The starting design was a 68-residue helical minibinder that lay across the strands and neighboring loops of its target, the tRNA threonylcarbamoyladenosine biosynthesis protein TsaE from unclassified Candidatus Peregrinibacteria. Every structure and binding outcome here was predicted by computation, with no affinity measurement behind it.

Target sequence: MITSKSEEETKKIAKKIAEKVENGGFIALFGDLGSGKTVFVKGLAEAFNIKGFSVKSPTYTYIRRYPLEIKNIYHIDLYRLEKIDELLLREILELMEDDKNILIIEWAEKMLENLPSKRIDVVFKYLDENSRQIDIHDKTGN

Starting binder sequence: NEEREKLAAFLRKSFQKLMRFLENGEEEAFKKEIELFKKYGKLVSPDYQYYADMLEDFYDDEFEKESQ

Here is the predicted structure of the unmutated complex.
Amino acid sequence: MITSKSEEETKKIAKKIAEKVENGGFIALFGDLGSGKTVFVKGLAEAFNIKGFSVKSPTYTYIRRYPLEIKNIYHIDLYRLEKIDELLLREILELMEDDKNILIIEWAEKMLENLPSKRIDVVFKYLDENSRQIDIHDKTGN
Amino acid sequence: NEEREKLAAFLRKSFQKLMRFLENGEEEAFKKEIELFKKYGKLVSPDYQYYADMLEDFYDDEFEKESQ
Repeated sequence: MITSKSEEETKKIAKKIAEKVENGGFIALFGDLGSGKTVFVKGLAEAFNIKGFSVKSPTYTYIRRYPLEIKNIYHIDLYRLEKIDELLLREILELMEDDKNILIIEWAEKMLENLPSKRIDVVFKYLDENSRQIDIHDKTGN
Repeated sequence: NEEREKLAAFLRKSFQKLMRFLENGEEEAFKKEIELFKKYGKLVSPDYQYYADMLEDFYDDEFEKESQ
């Protein structure tokens, strides 16, 4: 459990997590609006050197792809769903079959029963204007 | 299968309620709901005990402030 006291601290935590998945992985983000997920995702984007990164949710596809030289980073936001639909789930599972891909899923609690066993979970809680509580559960076995 | 889907829907909503109770400081509501989450989570997957532990990490920090 980590208390982050600034956006810079949250991004620093994100950069450490980015190192753990640089060769592929699945990062599940849990927490309510304003809990720090957006800043964390920006920190991941900076660590992966993503140019033109957008924090807007993908509209009707729920998935945004960021190609890098030898891998793809997929930003997935389930905020607008009560439950992940079968087609979207199948697409996510297919993306995970390529072990070089990096998947970042916001609102992962919308798919609790479908999350892959090998992943990193990051749980966020708002504390105050400048502070967030961040709990990291590394289930990758690395 | 249809029963498992209904349990999964309950658990997704229950997880969200538990996070809300932590945010709002609703200790008694959290204590009651987390027991339901654990009880019904077992029927779906062993992973739900892990999810319960995740939520309880925040509970200990939320309601036990800097105990020494």

The binder met the target with its first and third helices. On helix 1, Phe15 rested against target Phe30, Glu109 and Leu112, and Met19 touched target Val123, while Glu5, Arg12 and Arg20 formed salt bridges with target Lys83, Glu113 and Asp32, respectively. On helix 3, Tyr48 and Tyr51 leaned on target Leu112, and Tyr50, Met54 and Phe58 lay along the target's strands.

## Variant 1: Y48R and Y50Q

The first variant replaced two helix 3 tyrosines. Tyr48 had touched target Leu112, while Tyr50 had hydrogen-bonded to target Asp121 and rested against His137 and Lys139. Predicted binding was weaker than for the starting design, the first incumbent. No reliable bound arrangement emerged, so the loss of aromatic packing was only a plausible cause, and neither change could be singled out.

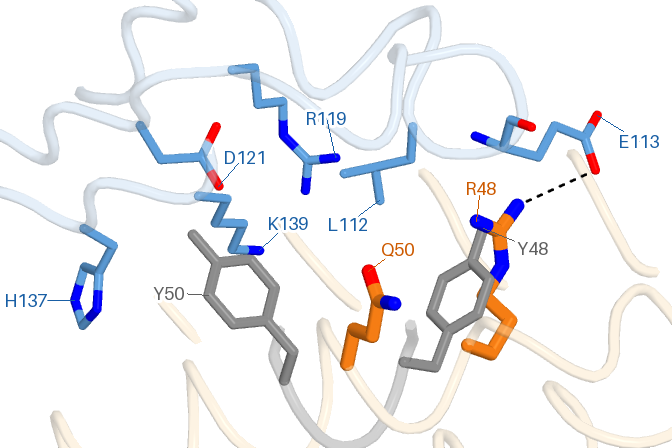
Y48R and Y50Q near target Leu112, Asp121, His137 and Lys139, with old side chains in gray, new ones in orange and target residues in blue. The close-ups each come from a single predicted structure, whose polar contacts are dashed; the text counts only contacts that most of the models share.

## Variant 2: Y48L

This time only binder Tyr48, the neighbor of target Leu112, was replaced. Leucine was predicted to impair binding, and the binder could not be placed with confidence. Hydrophobic character alone was apparently insufficient; the tyrosine's ring, reach or hydroxyl may have mattered.

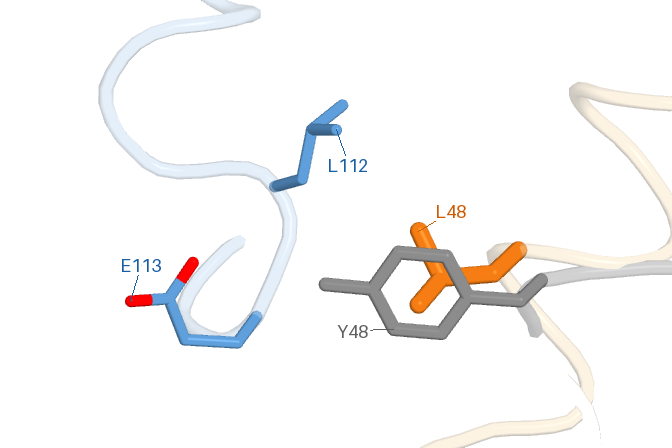
Y48L laid onto the incumbent's pose, beside target Leu112 and Glu113.

## Variant 3: E23R

Glu23 on binder helix 1 sat near the similarly charged target Asp32, and E23R reversed its charge. The change was computed to be unfavorable. The binder's position became uncertain, leaving no contacts to explain why removing an apparent repulsion did not help.

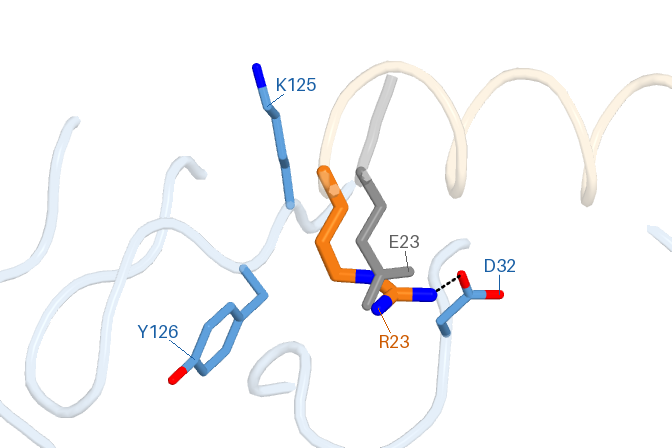
E23R near target Asp32, Lys125 and Tyr126.

## Variant 4: L18Q and D61E

Binder Leu18, on helix 1, had no lasting contact with the target, whereas Asp61, on helix 3, touched target Met1 and hydrogen-bonded to Gln133. Changing both was predicted to be deleterious, and no dependable complex resulted. A polar glutamine at position 18 may have disturbed the binder's own packing, though that change was never tried alone.

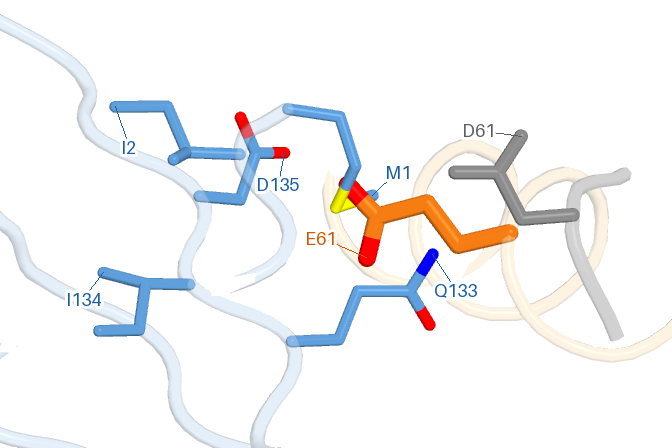
D61E superimposed on the incumbent's pose, near target Met1, Gln133 and Asp135.

## Variant 5: L11V and D47E

L11V shortened a helix 1 residue that grazed target Leu112, and D47E lengthened a helix 3 residue that just reached target Lys139. Predicted binding weakened, with no clear placement for the binder. Valine suits helices less well than leucine, which offered one possible explanation.

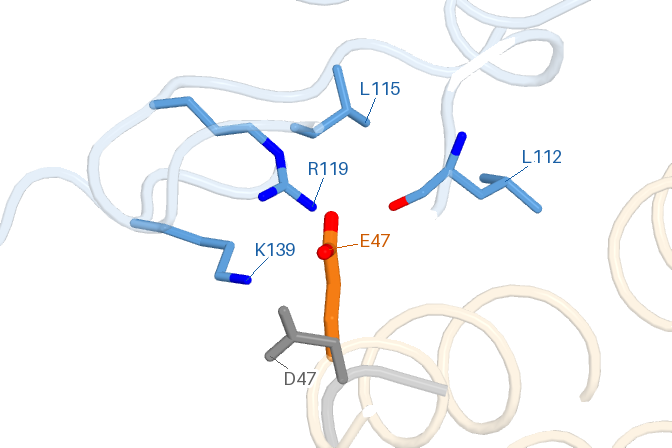
D47E laid onto the incumbent's pose, near target Leu112, Arg119 and Lys139.

## Variant 6: M19W

Binder Met19, lying against target Val123, became tryptophan. This was predicted to impair binding, so the starting design remained the incumbent. The variant had no trustworthy docked position; perhaps the rigid indole could not fit where a flexible methionine had.

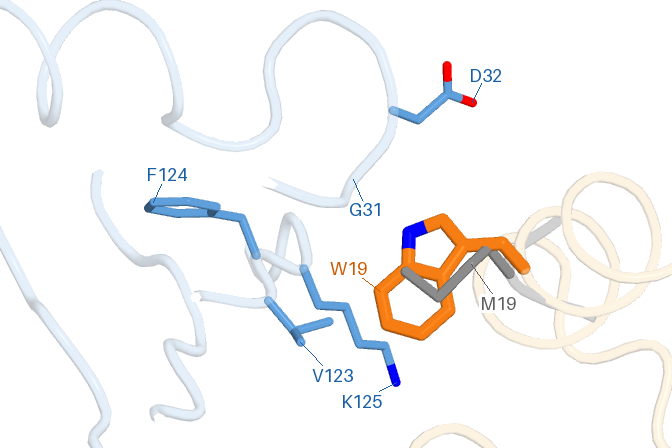
M19W near target Asp32, Val123 and Lys125.

## Variant 7: A8Y and Q16M

On helix 1, Ala8 touched target Glu113, and Gln16 only brushed target Glu109 and Lys110. Replacing them was predicted to improve binding, and this variant became the incumbent. Tyr8 kept the contact with Glu113, while Met16 settled against Glu109 and Lys110. Charged side chains have nonpolar stems, and covering these probably helped, although the benefit could not be divided between the changes.

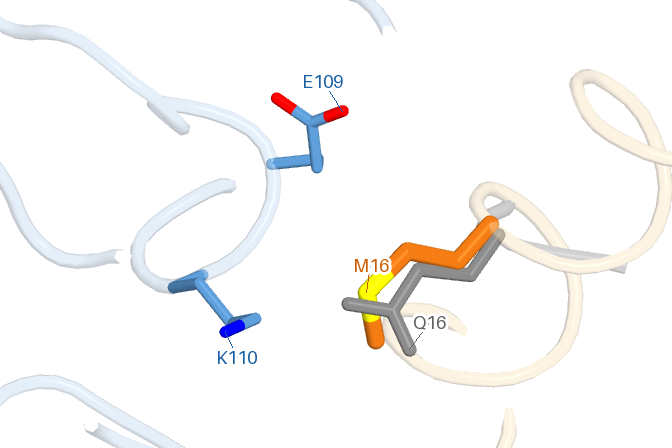
Q16M beside target Glu109 and Lys110.

## Variant 8: D47E

D47E returned on its own, in an incumbent where binder Asp47 made no consistent target contact. Predicted binding was stronger, and the change was kept. Glu47 formed salt bridges with target Arg119 and Lys139, presumably because its extra methylene brought the carboxylate within reach. Elsewhere, binder Leu22 came to rest on target Lys125, and binder Arg20 lost its bridge to target Asp32. In hindsight, variant 5 may have suffered from L11V, though its background also differed.

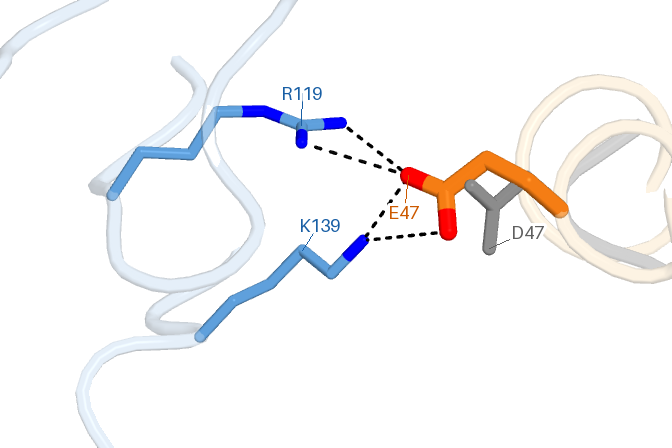
D47E with target Arg119 and Lys139.

## Variant 9: E62Q

Glu62, late in binder helix 3, formed a salt bridge with target Lys125. Swapping it for neutral glutamine was computed to be favorable and gave a new incumbent. Gln62 hydrogen-bonded to the same lysine, while binder Leu22 lost contact with it. Exposed salt bridges often contribute little, and the amide may have preserved a polar contact while easing repulsion in this acidic stretch of the binder.

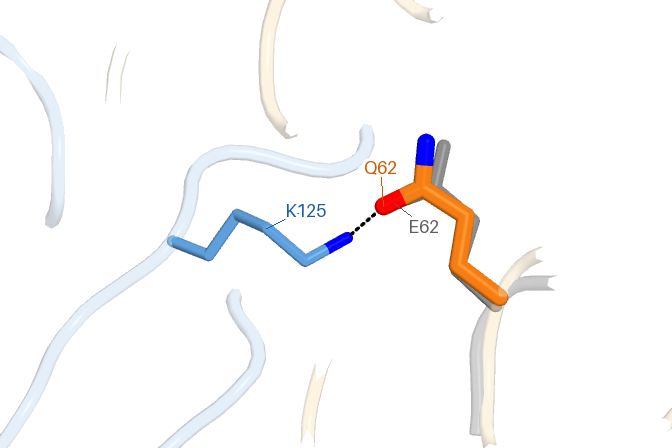
E62Q beside target Lys125.

## Variant 10: D57S and D60N

These changes removed further negative charge from helix 3, where Asp57 lay near target Asp135 and Asp60 had no regular partner on the target. The pair was predicted to be neutral and was not kept. Ser57 only skimmed target Met1 and Asp135, and Asn60 stayed out of the interface. Any repulsion from Asp135 was probably mild.

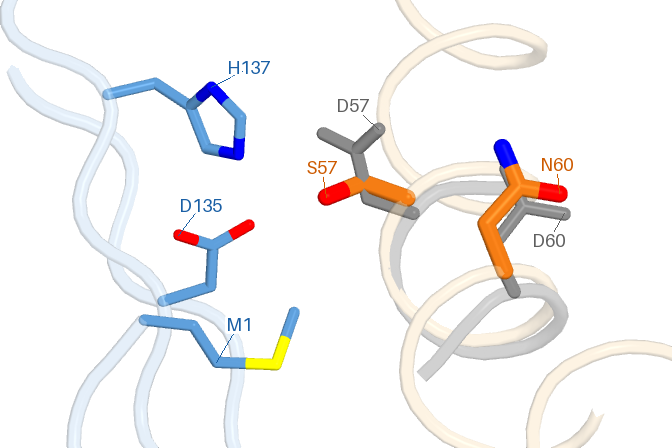
D57S and D60N with target Met1, Asp135 and His137.

## Variant 11: E23R and F58L

In the incumbent, Glu23 lay near target Asp32 and against Lys125, while binder Phe58 spread across target Met1, Val123, Lys125, Gln133 and Asp135. Together, E23R and F58L were predicted to be beneficial, and both were carried forward.

Arg23 hydrogen-bonded to the backbone of target Leu33 and leaned on Tyr126. Leu58 still touched target Met1 and made a backbone hydrogen bond with Lys125, while binder Asp61 lost its bond to target Gln133. Arginine's reach and hydrogen-bond donors plausibly suited this loop. Yet E23R alone had weakened predicted binding in the starting design, so the gain may have come from F58L, from the pairing or from the altered background.

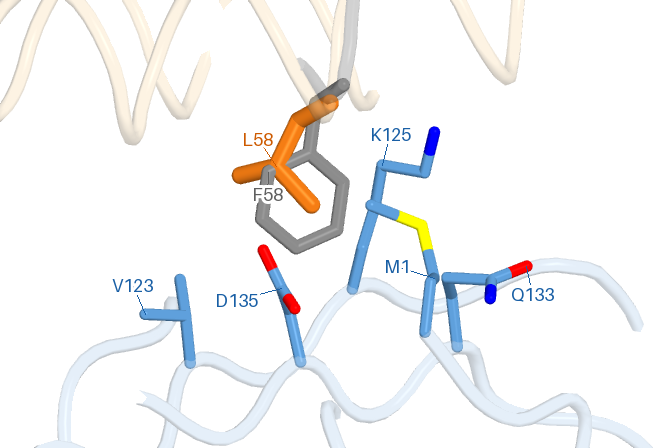
F58L among target Met1, Val123, Lys125, Gln133 and Asp135.

## Variant 12: Q62R

Binder Gln62, hydrogen-bonded to target Lys125, became arginine. Predicted binding was weaker. Arg62 still touched the lysine but put positive charge beside positive charge, and binder Glu5 lost its salt bridge to target Lys83. Repulsion was the likely cost, leaving the neutral amide as the preferred side chain among those tried here.

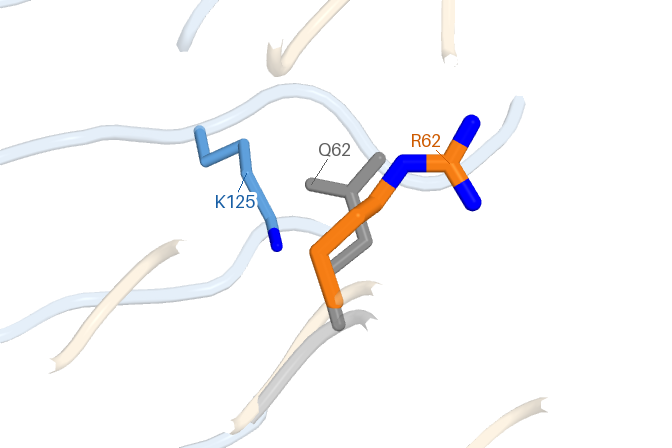
Q62R beside target Lys125.

## Variant 13: L7I and K13E

On helix 1, Leu7 had no persistent target contact, and Lys13 formed a salt bridge with target Glu82 in the incumbent. The double change was computed to be unfavorable. Neither Ile7 nor Glu13 engaged the target, which made the broken bridge the natural suspect.

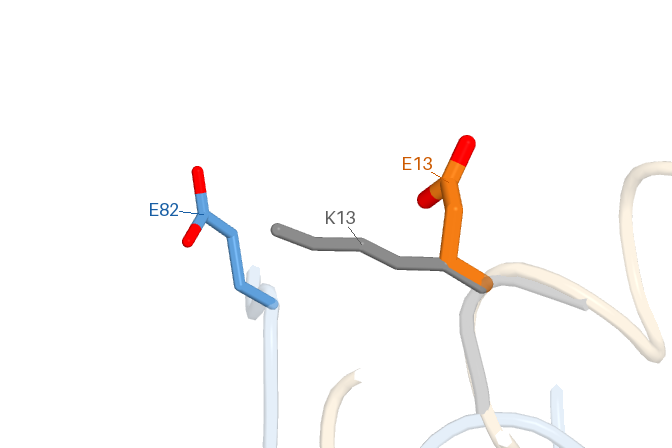
K13E with target Glu82.

## Variant 14: E5D and Y8K

Binder Glu5 bridged to target Lys83 and lay near Glu113, on which binder Tyr8 rested. E5D and Y8K together were predicted to impair binding. Asp5 fell out of contact, and Lys8 touched Glu113 without forming a salt bridge. Binder Tyr51 gained contact with target Phe30, and binder Arg12 no longer sat close to the charge of target Lys83. Aspartate was probably too short to hold the bridge, though losing the tyrosine ring may also have counted.

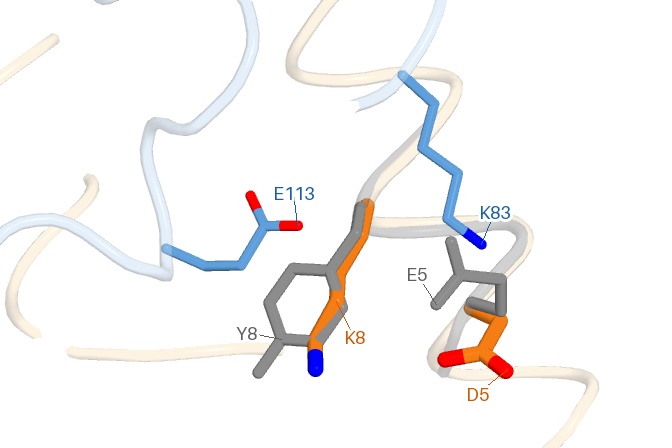
E5D and Y8K near target Lys83 and Glu113.

## Variant 15: L7I

Binder Leu7, outside the interface, was now changed alone. Predicted binding was essentially unchanged, and the incumbent stayed. Ile7 did not engage the target either, which pointed to K13E as the costly change in variant 13.

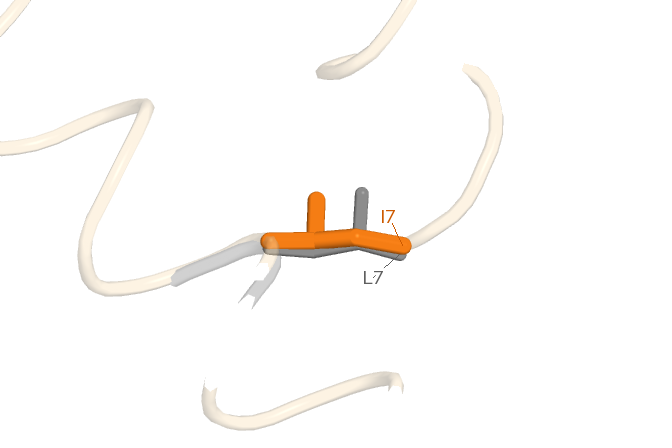
L7I, with no target residue near enough to be drawn.

## Variant 16: M16W

Tryptophan replaced binder Met16, which lay against target Glu109 and Lys110. The change was predicted to be strongly deleterious. Trp16 held no stable contact with the target, and the return of the bridge between binder Arg20 and target Asp32 did not compensate. This patch seemed to suit a slender, flexible, nonpolar chain, since polar glutamine had hardly engaged it and the bulky indole lost it.

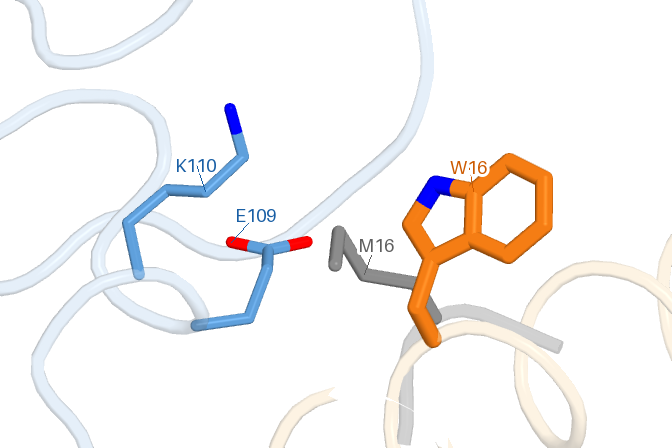
M16W with target Glu109 and Lys110.

## Variant 17: M54K and D61Q

On helix 3, Met54 nestled among target Asp121, Val123 and His137, and Asp61 touched target Met1. With both replaced, predicted binding was far weaker, and no credible bound arrangement remained. Burying a lysine's charge against Val123 could have been costly even with Asp121 nearby, but the changes were not tested separately.

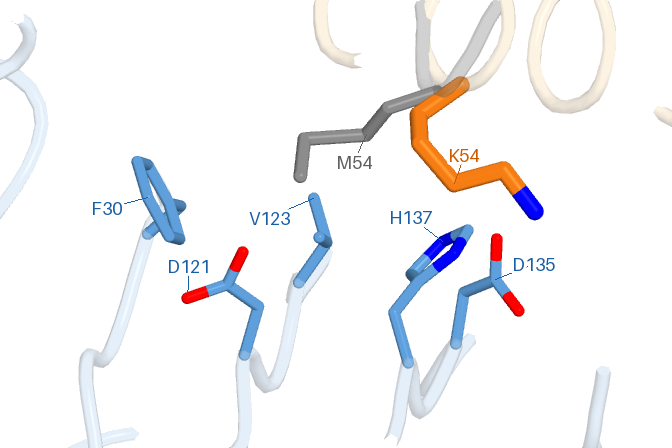
M54K superimposed on the incumbent's pose, near target Phe30, Asp121, Val123 and His137.

## Variant 18: K6A and D61E

Binder Lys6, on helix 1, made no sustained target contact, and Asp61 rested on target Met1. The changes were predicted to be neutral and were not adopted. Ala6 stayed clear of the target, and Glu61 kept the Met1 contact. That tolerance hinted that L18Q had been the problem in variant 4, although Asp61 had then still been bonded to target Gln133.

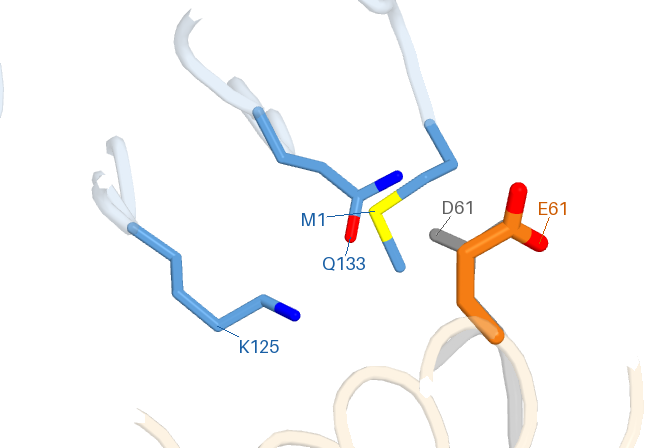
D61E near target Met1, Lys125 and Gln133.

## The final design

The best design overall was variant 11, carrying A8Y, Q16M, E23R, D47E, F58L and E62Q. Its predicted binding was far stronger than that of the starting design, and its interface was modelled with confidence.

Final binder sequence: NEEREKLYAFLRKSFMKLMRFLRNGEEEAFKKEIELFKKYGKLVSPEYQYYADMLEDLYDDQFEKESQ

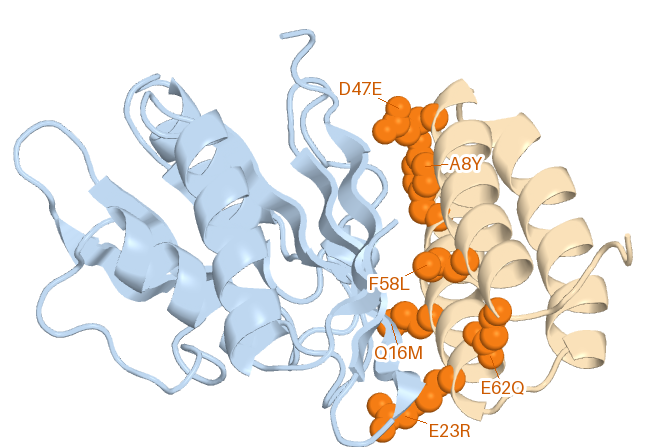
The final complex, with the target in pale blue, the binder in pale orange and side chains that differ from the start as orange spheres.

## What this target wants from a binder

The predictions favored an aromatic and nonpolar center, with binder Phe15, Tyr48 and Tyr51 around target Leu112 and binder Tyr50 at target Asp121, although positions 15 and 51 were never varied. Flexible methionines suited binder positions 19 and 54, against target Val123, and position 16, against target Glu109 and Lys110.

Around that center, they favored long, complementary side chains: binder Glu47 for target Arg119 and Lys139, Glu5 for target Lys83, Lys13 for target Glu82, and neutral Gln62 for target Lys125. Binder Tyr8, Arg23 and Leu58 were favored only as parts of paired changes.

The predictions argued against tryptophan at binder positions 16 and 19, leucine at 48 and arginine at 62. With less certainty, because the changes came in pairs, they also disfavored lysine at 54, an acid at 13, a shorter acid at 5 and the loss of the leucines at 11 and 18.